The target is a Fic family protein from Pseudomonadaceae.

Target sequence: MRRMTGEHATPELMAFTGRSNRSKFREQVLAPLLALGLVETTIPDKPTSSKQRYRLTAAGRALQAEQGAAQD

Starting nanobody, numbered sequentially along the chain: QLQLVESGGGLVQAGGSMRLSCAASGSIRHYVNGWHRQAPGKQRELVAAIEGSKTYYDDSVKGRFTISRDNTKNTVYLQMNSLKVEDTAVYYCARLSLDNLYRQYWGQGTQVTVSS

In silico complex, binder last:
């Protein structure tokens, strides 16, 4: 199971998920996470840059821990 | 084996209301739940999402659509008011696992058709 630990670029996150379509990945995966405050950008003035990096917020880390425990 | 089954779609006149339901065969608690839609010839797009007490809405539906959920019934809802012809699409519910982003589950979709 691959987890977000630290900062990740979009290609790294797509590789974690086995996804190859960047536009669909952003709309279907990143958008809800960003909108709900579970993931944040580390380059906030360029939100759509291909060099953008992402990390879990405190809320995201808490949710990730809950999901891991529920799957055991 | 998680199964998501959407229901509640159909034909409605513009200005009308409709409520979609998404019944899950397992827990929806501790996950991101969302509604997406795909109009003919377009890509699937996020409409609304919910996690805990936090919600998100696409600008095109703000003030008209409300996402909610009932964790005891493992069901996610989308209340759609003031419907417009451009809301016509197949609506899909989804559950996304944050700890492993590849575990996004989708329902089979429900058609919503808004007639003028």
């Amino acid at each position: 199971m691959r987890r977000m630990t630290g900062e990740h670029a979009t290609p790294e996150l797509m590789a974690f998920t086995g996804r190859s379509n960047r536009s669909k990945f952003r709309e279907q995966v990143l958008a809800p996470l960003l909108a709900l405050g579970l993931v944040e950008t580390t380059i906030p003035d360029k939100p759509t840059s291909s060099k953008q990096r992402y990390r879990l917020t405190a809320a995201g880390r808490a949710l990730q821990a809950e999901q891991g425990a529920a799957q055991d | 084996q998680l199964q998501l089954v959407e229901s509640g779609g159909g034909l409605v006149q513009a200005g009308g209301s409709m409520r979609l339901s998404c019944a899950a065969s397992g827990s929806i608690r501790h996950y991101v739940n969302g509604w997406h839609r795909q109009a003919p010839g377009k890509q699937r797009e996020l409409v609304a999402a919910i996690e805990g007490s936090k919600t998100y809405y696409d600008d095109s539906v703000k003030g008209r659509f409300t996402i909610s959920r009932d964790n005891t019934k493992n069901t996610v809802y989308l209340q759609m008011n003031s419907l417009k012809v451009e809301d016509t699409a197949v609506y899909y519910c989804a559950r996304l696992s944050l700890d492993n982003l590849y575990r996004q589950y989708w329902g089979q979709g429900t058609q919503v058709t808004v007639s003028s």

All structures and binding outcomes here are computed predictions, not measurements.

## Variant 1

The starting design is the first incumbent, or running best. Its Gln104 hydrogen-bonds to target Arg19 and the Gln28 backbone. Does changing Gln104 to Asn raise or lower predicted affinity?

Prediction: Neither, so the incumbent stays. The shorter amide only grazes target Arg19, Gln28 and Val29, suggesting those hydrogen bonds are dispensable in this design.

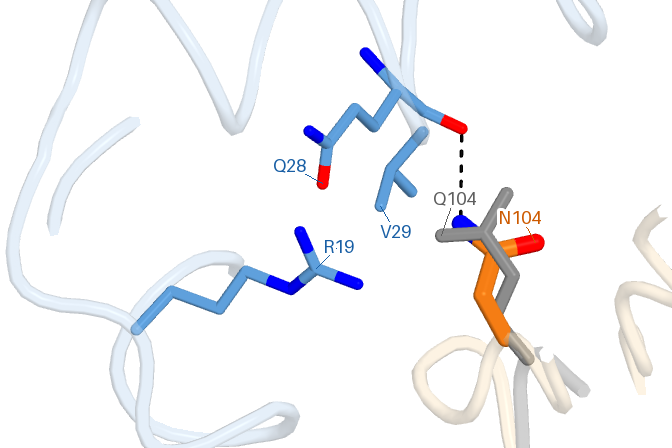
Gln104 to Asn, with the old side chain gray, the new one orange, and target Arg19, Gln28 and Val29 blue. Dashes in these pictures mark polar contacts in a single prediction; the text goes by what most predictions agree on, which may be fewer bonds.

## Variant 2

Binder Arg103, in CDR3, has no lasting target contact. True or false: Arg103 to Lys boosts predicted affinity.

Prediction: False; affinity stays level and the incumbent remains. Lysine is also positive and also unengaged, which probably makes the two interchangeable.

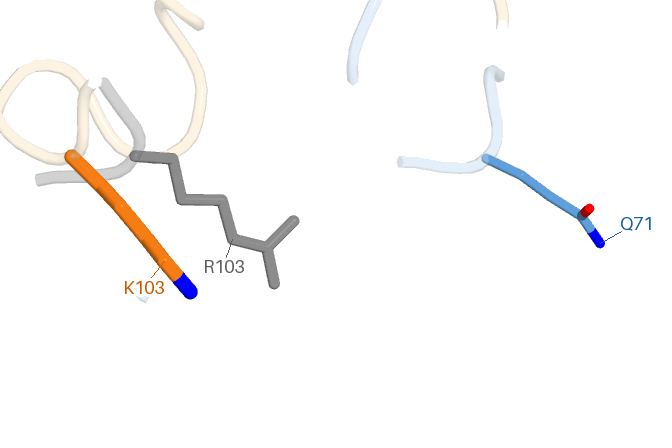
Arg103 to Lys, with target Gln71.

## Variant 3

In CDR3, Leu98 nestles among target Leu33, Leu56, Gly60 and Leu63, while its backbone hydrogen-bonds to Gln67. Is modelled binding better after changing Leu98 to Gln?

Prediction: No, it is worse. The variant cannot be placed reliably on the target, plausibly because a polar amide suits this hydrophobic patch poorly.

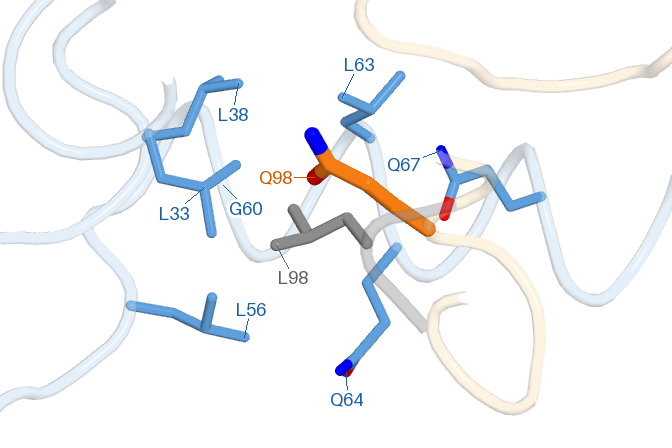
Leu98 to Gln, overlaid on the incumbent's pose, with target Leu33, Leu56, Gly60 and Leu63.

## Variant 4

In CDR2, Glu51 lies against target Leu38 and Leu63, and Lys54 against target Leu36. Characterise the expected outcome of changing Glu51 to Ala and Lys54 to Arg.

Prediction: Improved binding, and both changes carry forward. Ala51 makes little contact, while Arg54 touches target Leu36 and Ala59 and hydrogen-bonds to the Leu36 backbone. Removing a charge from among leucines may help, as may the new bond, but neither change is tested alone.

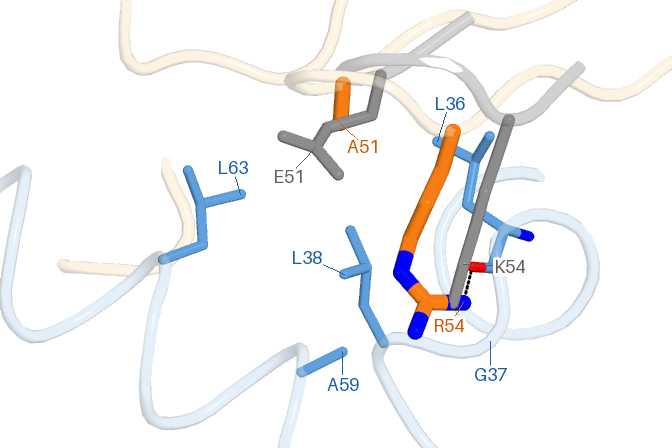
Glu51 to Ala and Lys54 to Arg, with target Leu36, Leu38, Ala59 and Leu63.

## Variant 5

CDR3's Asp99 forms a salt bridge with target Arg3 and contacts Gln67. Which way, if any, does changing Asp99 to Phe move computed binding?

Prediction: Upward; this becomes the incumbent. Phe99 meets target Met1, Arg3, Gln64, Gln67 and Gly68, and its backbone hydrogen-bonds to Arg3 and Gln67. The ring's broad packing apparently outweighs the salt bridge.

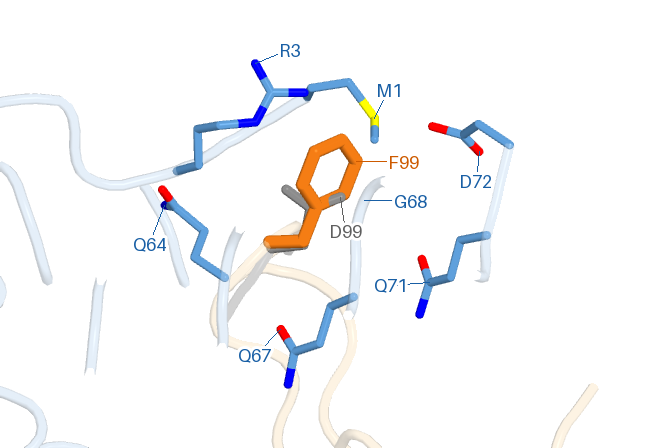
Asp99 to Phe, with target Met1, Arg3, Gln64, Gln67 and Gly68.

## Variant 6

In CDR1, His30 hydrogen-bonds to target Glu66 and, through its backbone, Gln67, and also touches Ala70. Does the His30 to Ser variant lose or gain predicted affinity?

Prediction: Neither, and histidine stays. Serine keeps both hydrogen bonds, so the ring seems unnecessary.

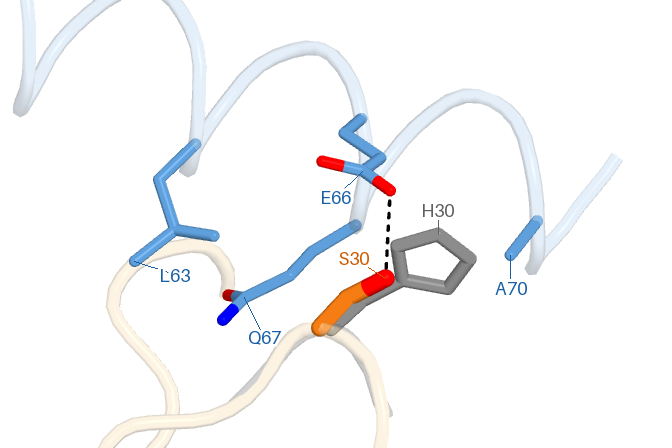
His30 to Ser, with target Glu66, Gln67 and Ala70.

## Variant 7

CDR3's Leu101 rests on target Phe16 and pairs backbone to backbone with Arg2. True or false: Leu101 to Thr raises modelled affinity.

Prediction: False; affinity goes down. Threonine holds no stable contact, and the binder shifts, losing contacts with target Ser23 and Ala31. Leucine's longer, nonpolar side chain may anchor the loop.

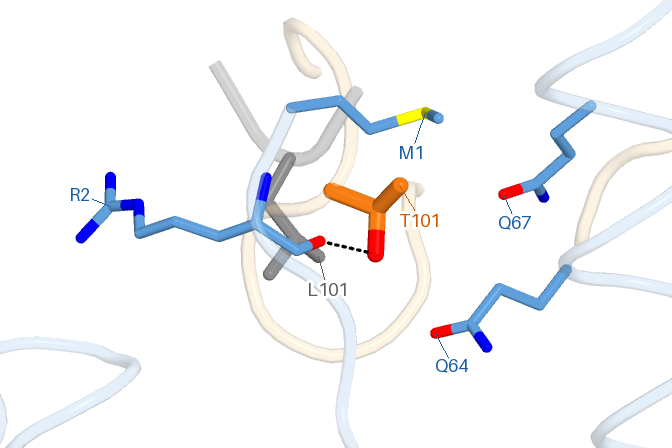
Leu101 to Thr, with the incumbent overlaid on the variant's pose, beside target Met1, Arg2, Gln64 and Gln67.

## Variant 8

CDR2's Ala49 sits against target Leu36. Is predicted binding better after changing Ala49 to Leu, or not?

Prediction: It is worse. Leucine reaches target Pro32 as well as Leu36, but framework residues Gln43 and Leu46 lose target Ser23 and Ala31, respectively. The added bulk may nudge the framework away.

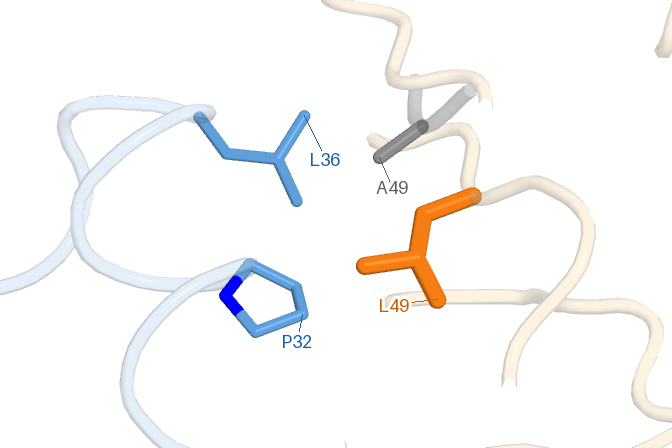
Ala49 to Leu, with target Pro32 and Leu36.

## Variant 9

Asn100, in CDR3, only brushes target Arg2. Characterise the computed outcome of changing Asn100 to Thr.

Prediction: Impaired binding. Threonine has no persistent contact, and binder Tyr102 loses both its packing against target Arg2 and its backbone bond with Phe16. Branching close to the backbone may distort the loop.

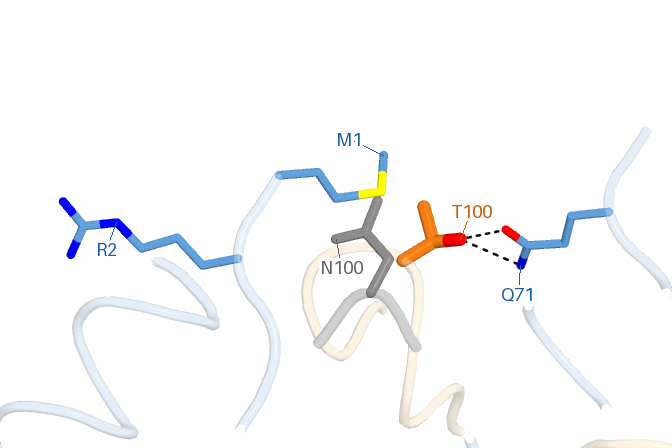
Asn100 to Thr, with target Met1, Arg2 and Gln71.

## Variant 10

The incumbent's Asn100 still just skims target Arg2. For Asn100 to Gly, indicate the direction of any shift in predicted binding.

Prediction: Downward; binding deteriorates. Glycine grazes target Arg2 and Thr17, while binder Ser97 loses its hydrogen bond to target Gln67 and some framework contacts vanish. Given the threonine result too, asparagine probably supports the loop's shape.

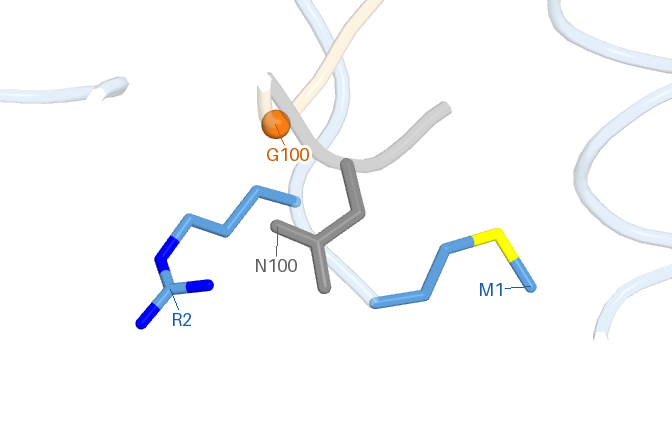
Asn100 to Gly, with target Met1 and Arg2.

## Variant 11

Binder Arg54 touches target Leu36 and hydrogen-bonds to its backbone; binder Phe99 spans target Met1, Arg3, Gln64, Gln67 and Gly68. Do Arg54 to Trp and Phe99 to Thr together raise or lower expected affinity?

Prediction: They lower it. Trp54 lies against target Ala59, and Thr99 retains only target Gln67. Losing the phenyl ring's packing is a plausible cause, though the effects cannot be separated.

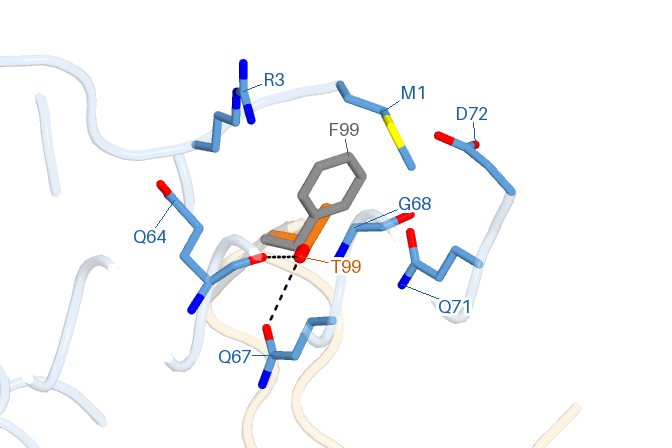
Phe99 to Thr, with target Met1, Arg3, Gln64, Gln67 and Gly68.

## Variant 12

Binder Arg54 still engages target Leu36 through packing and a hydrogen bond. True or false: Arg54 to Tyr boosts computed affinity.

Prediction: True, affinity goes up, and Tyr54 joins the incumbent. It leaves target Leu36 for Ala59, whose methyl group may suit an aromatic ring. Binder Leu101 and Gln104 also gain contacts with target Thr17, which could contribute.

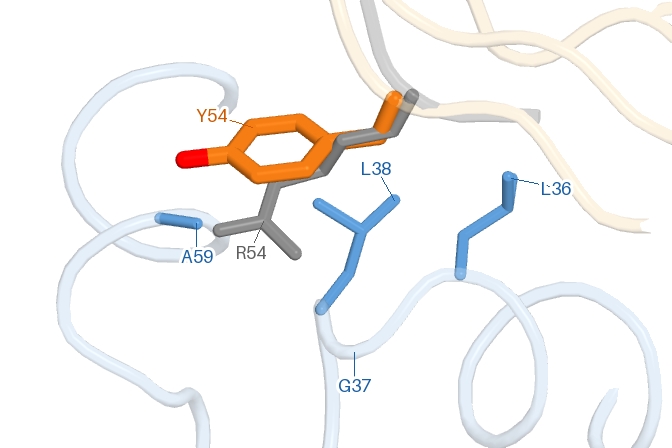
Arg54 to Tyr, with target Leu36, Gly37, Leu38 and Ala59.

## Variant 13

CDR2's Thr55 scarcely reaches target Leu36, while binder Phe99 contacts target Arg3, Gln67 and Gly68. Is modelled binding better after changing Thr55 to Asp and Phe99 to Val?

Prediction: No, it is far worse. Asp55 remains peripheral; Val99 touches target Met1, Gln64 and Gln67 but loses Arg3 and Gly68. The missing ring, the added charge or both may be responsible.

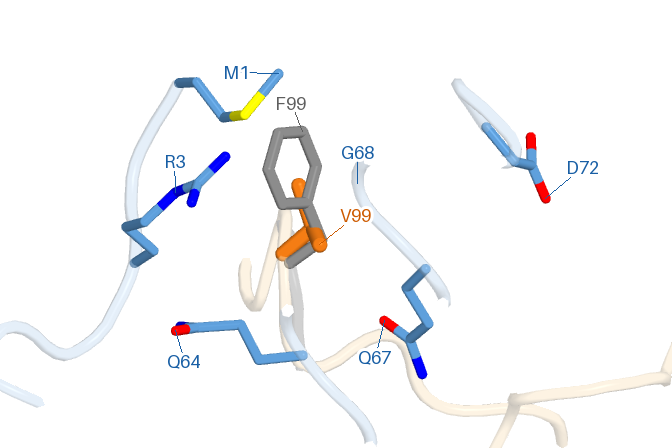
Phe99 to Val, with target Met1, Arg3, Gln64, Gln67 and Gly68.

## Variant 14

Binder Arg103 remains without a stable partner on the target. Characterise the expected outcome of changing Arg103 to Asp.

Prediction: Improved binding, giving a new incumbent. Aspartate has no stable partner either, so contacts do not explain the gain. Since lysine makes no difference, charge reversal may matter, perhaps through longer-range electrostatics.

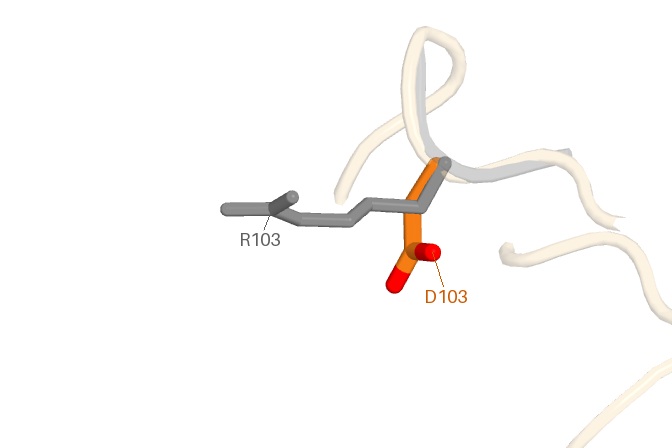
Arg103 to Asp, with no target residue near enough to draw.

## Variant 15

Binder Gln104 now hydrogen-bonds to target Arg19 and the Thr17 backbone. Which way, if any, does changing Gln104 to Ile move predicted binding?

Prediction: Sharply downward. Isoleucine only skims target Arg19, Gln28 and Val29, and binder His36, Leu96 and Phe99 each lose an interaction. Asparagine forgoes hydrogen bonds without penalty in the starting design, so the cost may reflect isoleucine's nonpolar, branched shape or this incumbent's greater reliance on glutamine.

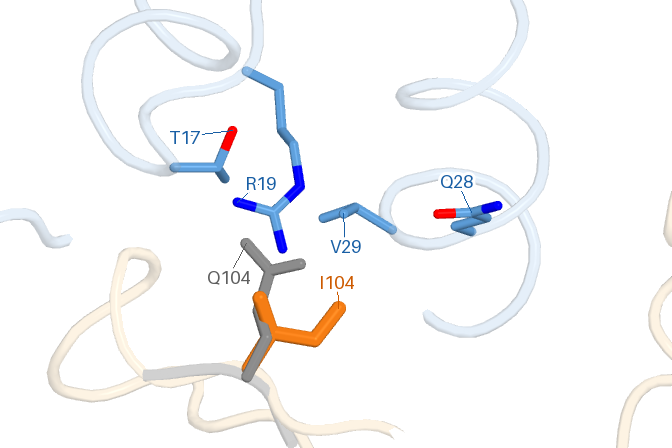
Gln104 to Ile, with target Thr17, Arg19, Gln28 and Val29.

## Variant 16

Binder Tyr54 rests on target Ala59. Does the Tyr54 to Phe variant lose or gain modelled affinity?

Prediction: Neither, so tyrosine stays. Phenylalanine keeps the same contact, suggesting that the hydroxyl adds little.

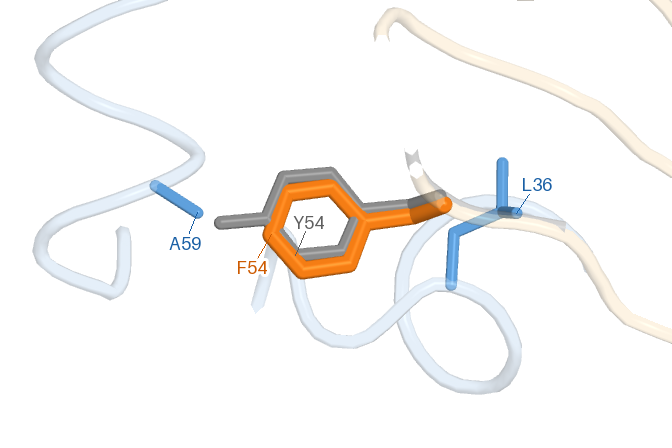
Tyr54 to Phe, with target Leu36 and Ala59.

## Variant 17

Binder His30 hydrogen-bonds to target Glu66 and touches Gln67; binder Ala51 lightly brushes target Leu36, Leu38 and Leu63. True or false: His30 to Arg with Ala51 to Leu raises predicted affinity.

Prediction: False; affinity falls steeply. Arg30 forms a salt bridge with target Glu66 and Leu51 meets target Leu38 and Leu63, yet binder Tyr54 loses target Ala59 and binder Phe99 its hydrogen bond to target Arg3. Either larger side chain could be disturbing the fit.

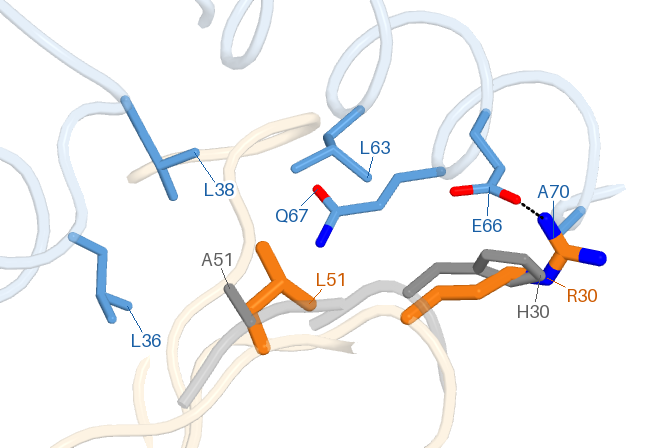
His30 to Arg and Ala51 to Leu, with target Leu38, Leu63, Glu66 and Ala70.

## What the predictions favor

The best design is variant 14, predicted to bind far better than the start. It combines Glu51 to Ala, Lys54 to Tyr, Asp99 to Phe and Arg103 to Asp.

Final sequence: QLQLVESGGGLVQAGGSMRLSCAASGSIRHYVNGWHRQAPGKQRELVAAIAGSYTYYDDSVKGRFTISRDNTKNTVYLQMNSLKVEDTAVYYCARLSLFNLYDQYWGQGTQVTVSS

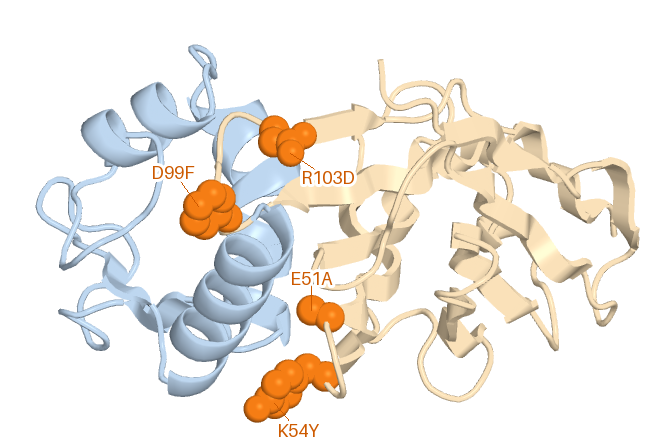
The final complex, with the target pale blue, the binder pale orange and side chains differing from the start as orange spheres.

CDR3 carries much of the modelled interface. The predictions favor hydrophobic Leu98 in the target's leucine-rich patch, aromatic Phe99 against target Arg3 and the helix bearing Gln67, and Leu101 on target Phe16, beside which binder Tyr102 pairs with the target backbone. They also favor Asn100 and acidic Asp103 despite little or no contact, and a polar amide at binder position 104.

In CDR2, they favor an aromatic ring at 54, a small residue at 49 and, less certainly, another at 51. In CDR1, either histidine or serine at 30 can hydrogen-bond to target Glu66.

The predictions discourage polar replacements for binder Leu98 or Leu101, threonine or glycine at 100, isoleucine at 104 and extra bulk at 49. Shrinking Phe99 or enlarging positions 30 and 51 also looks unfavorable, though that evidence comes from paired changes.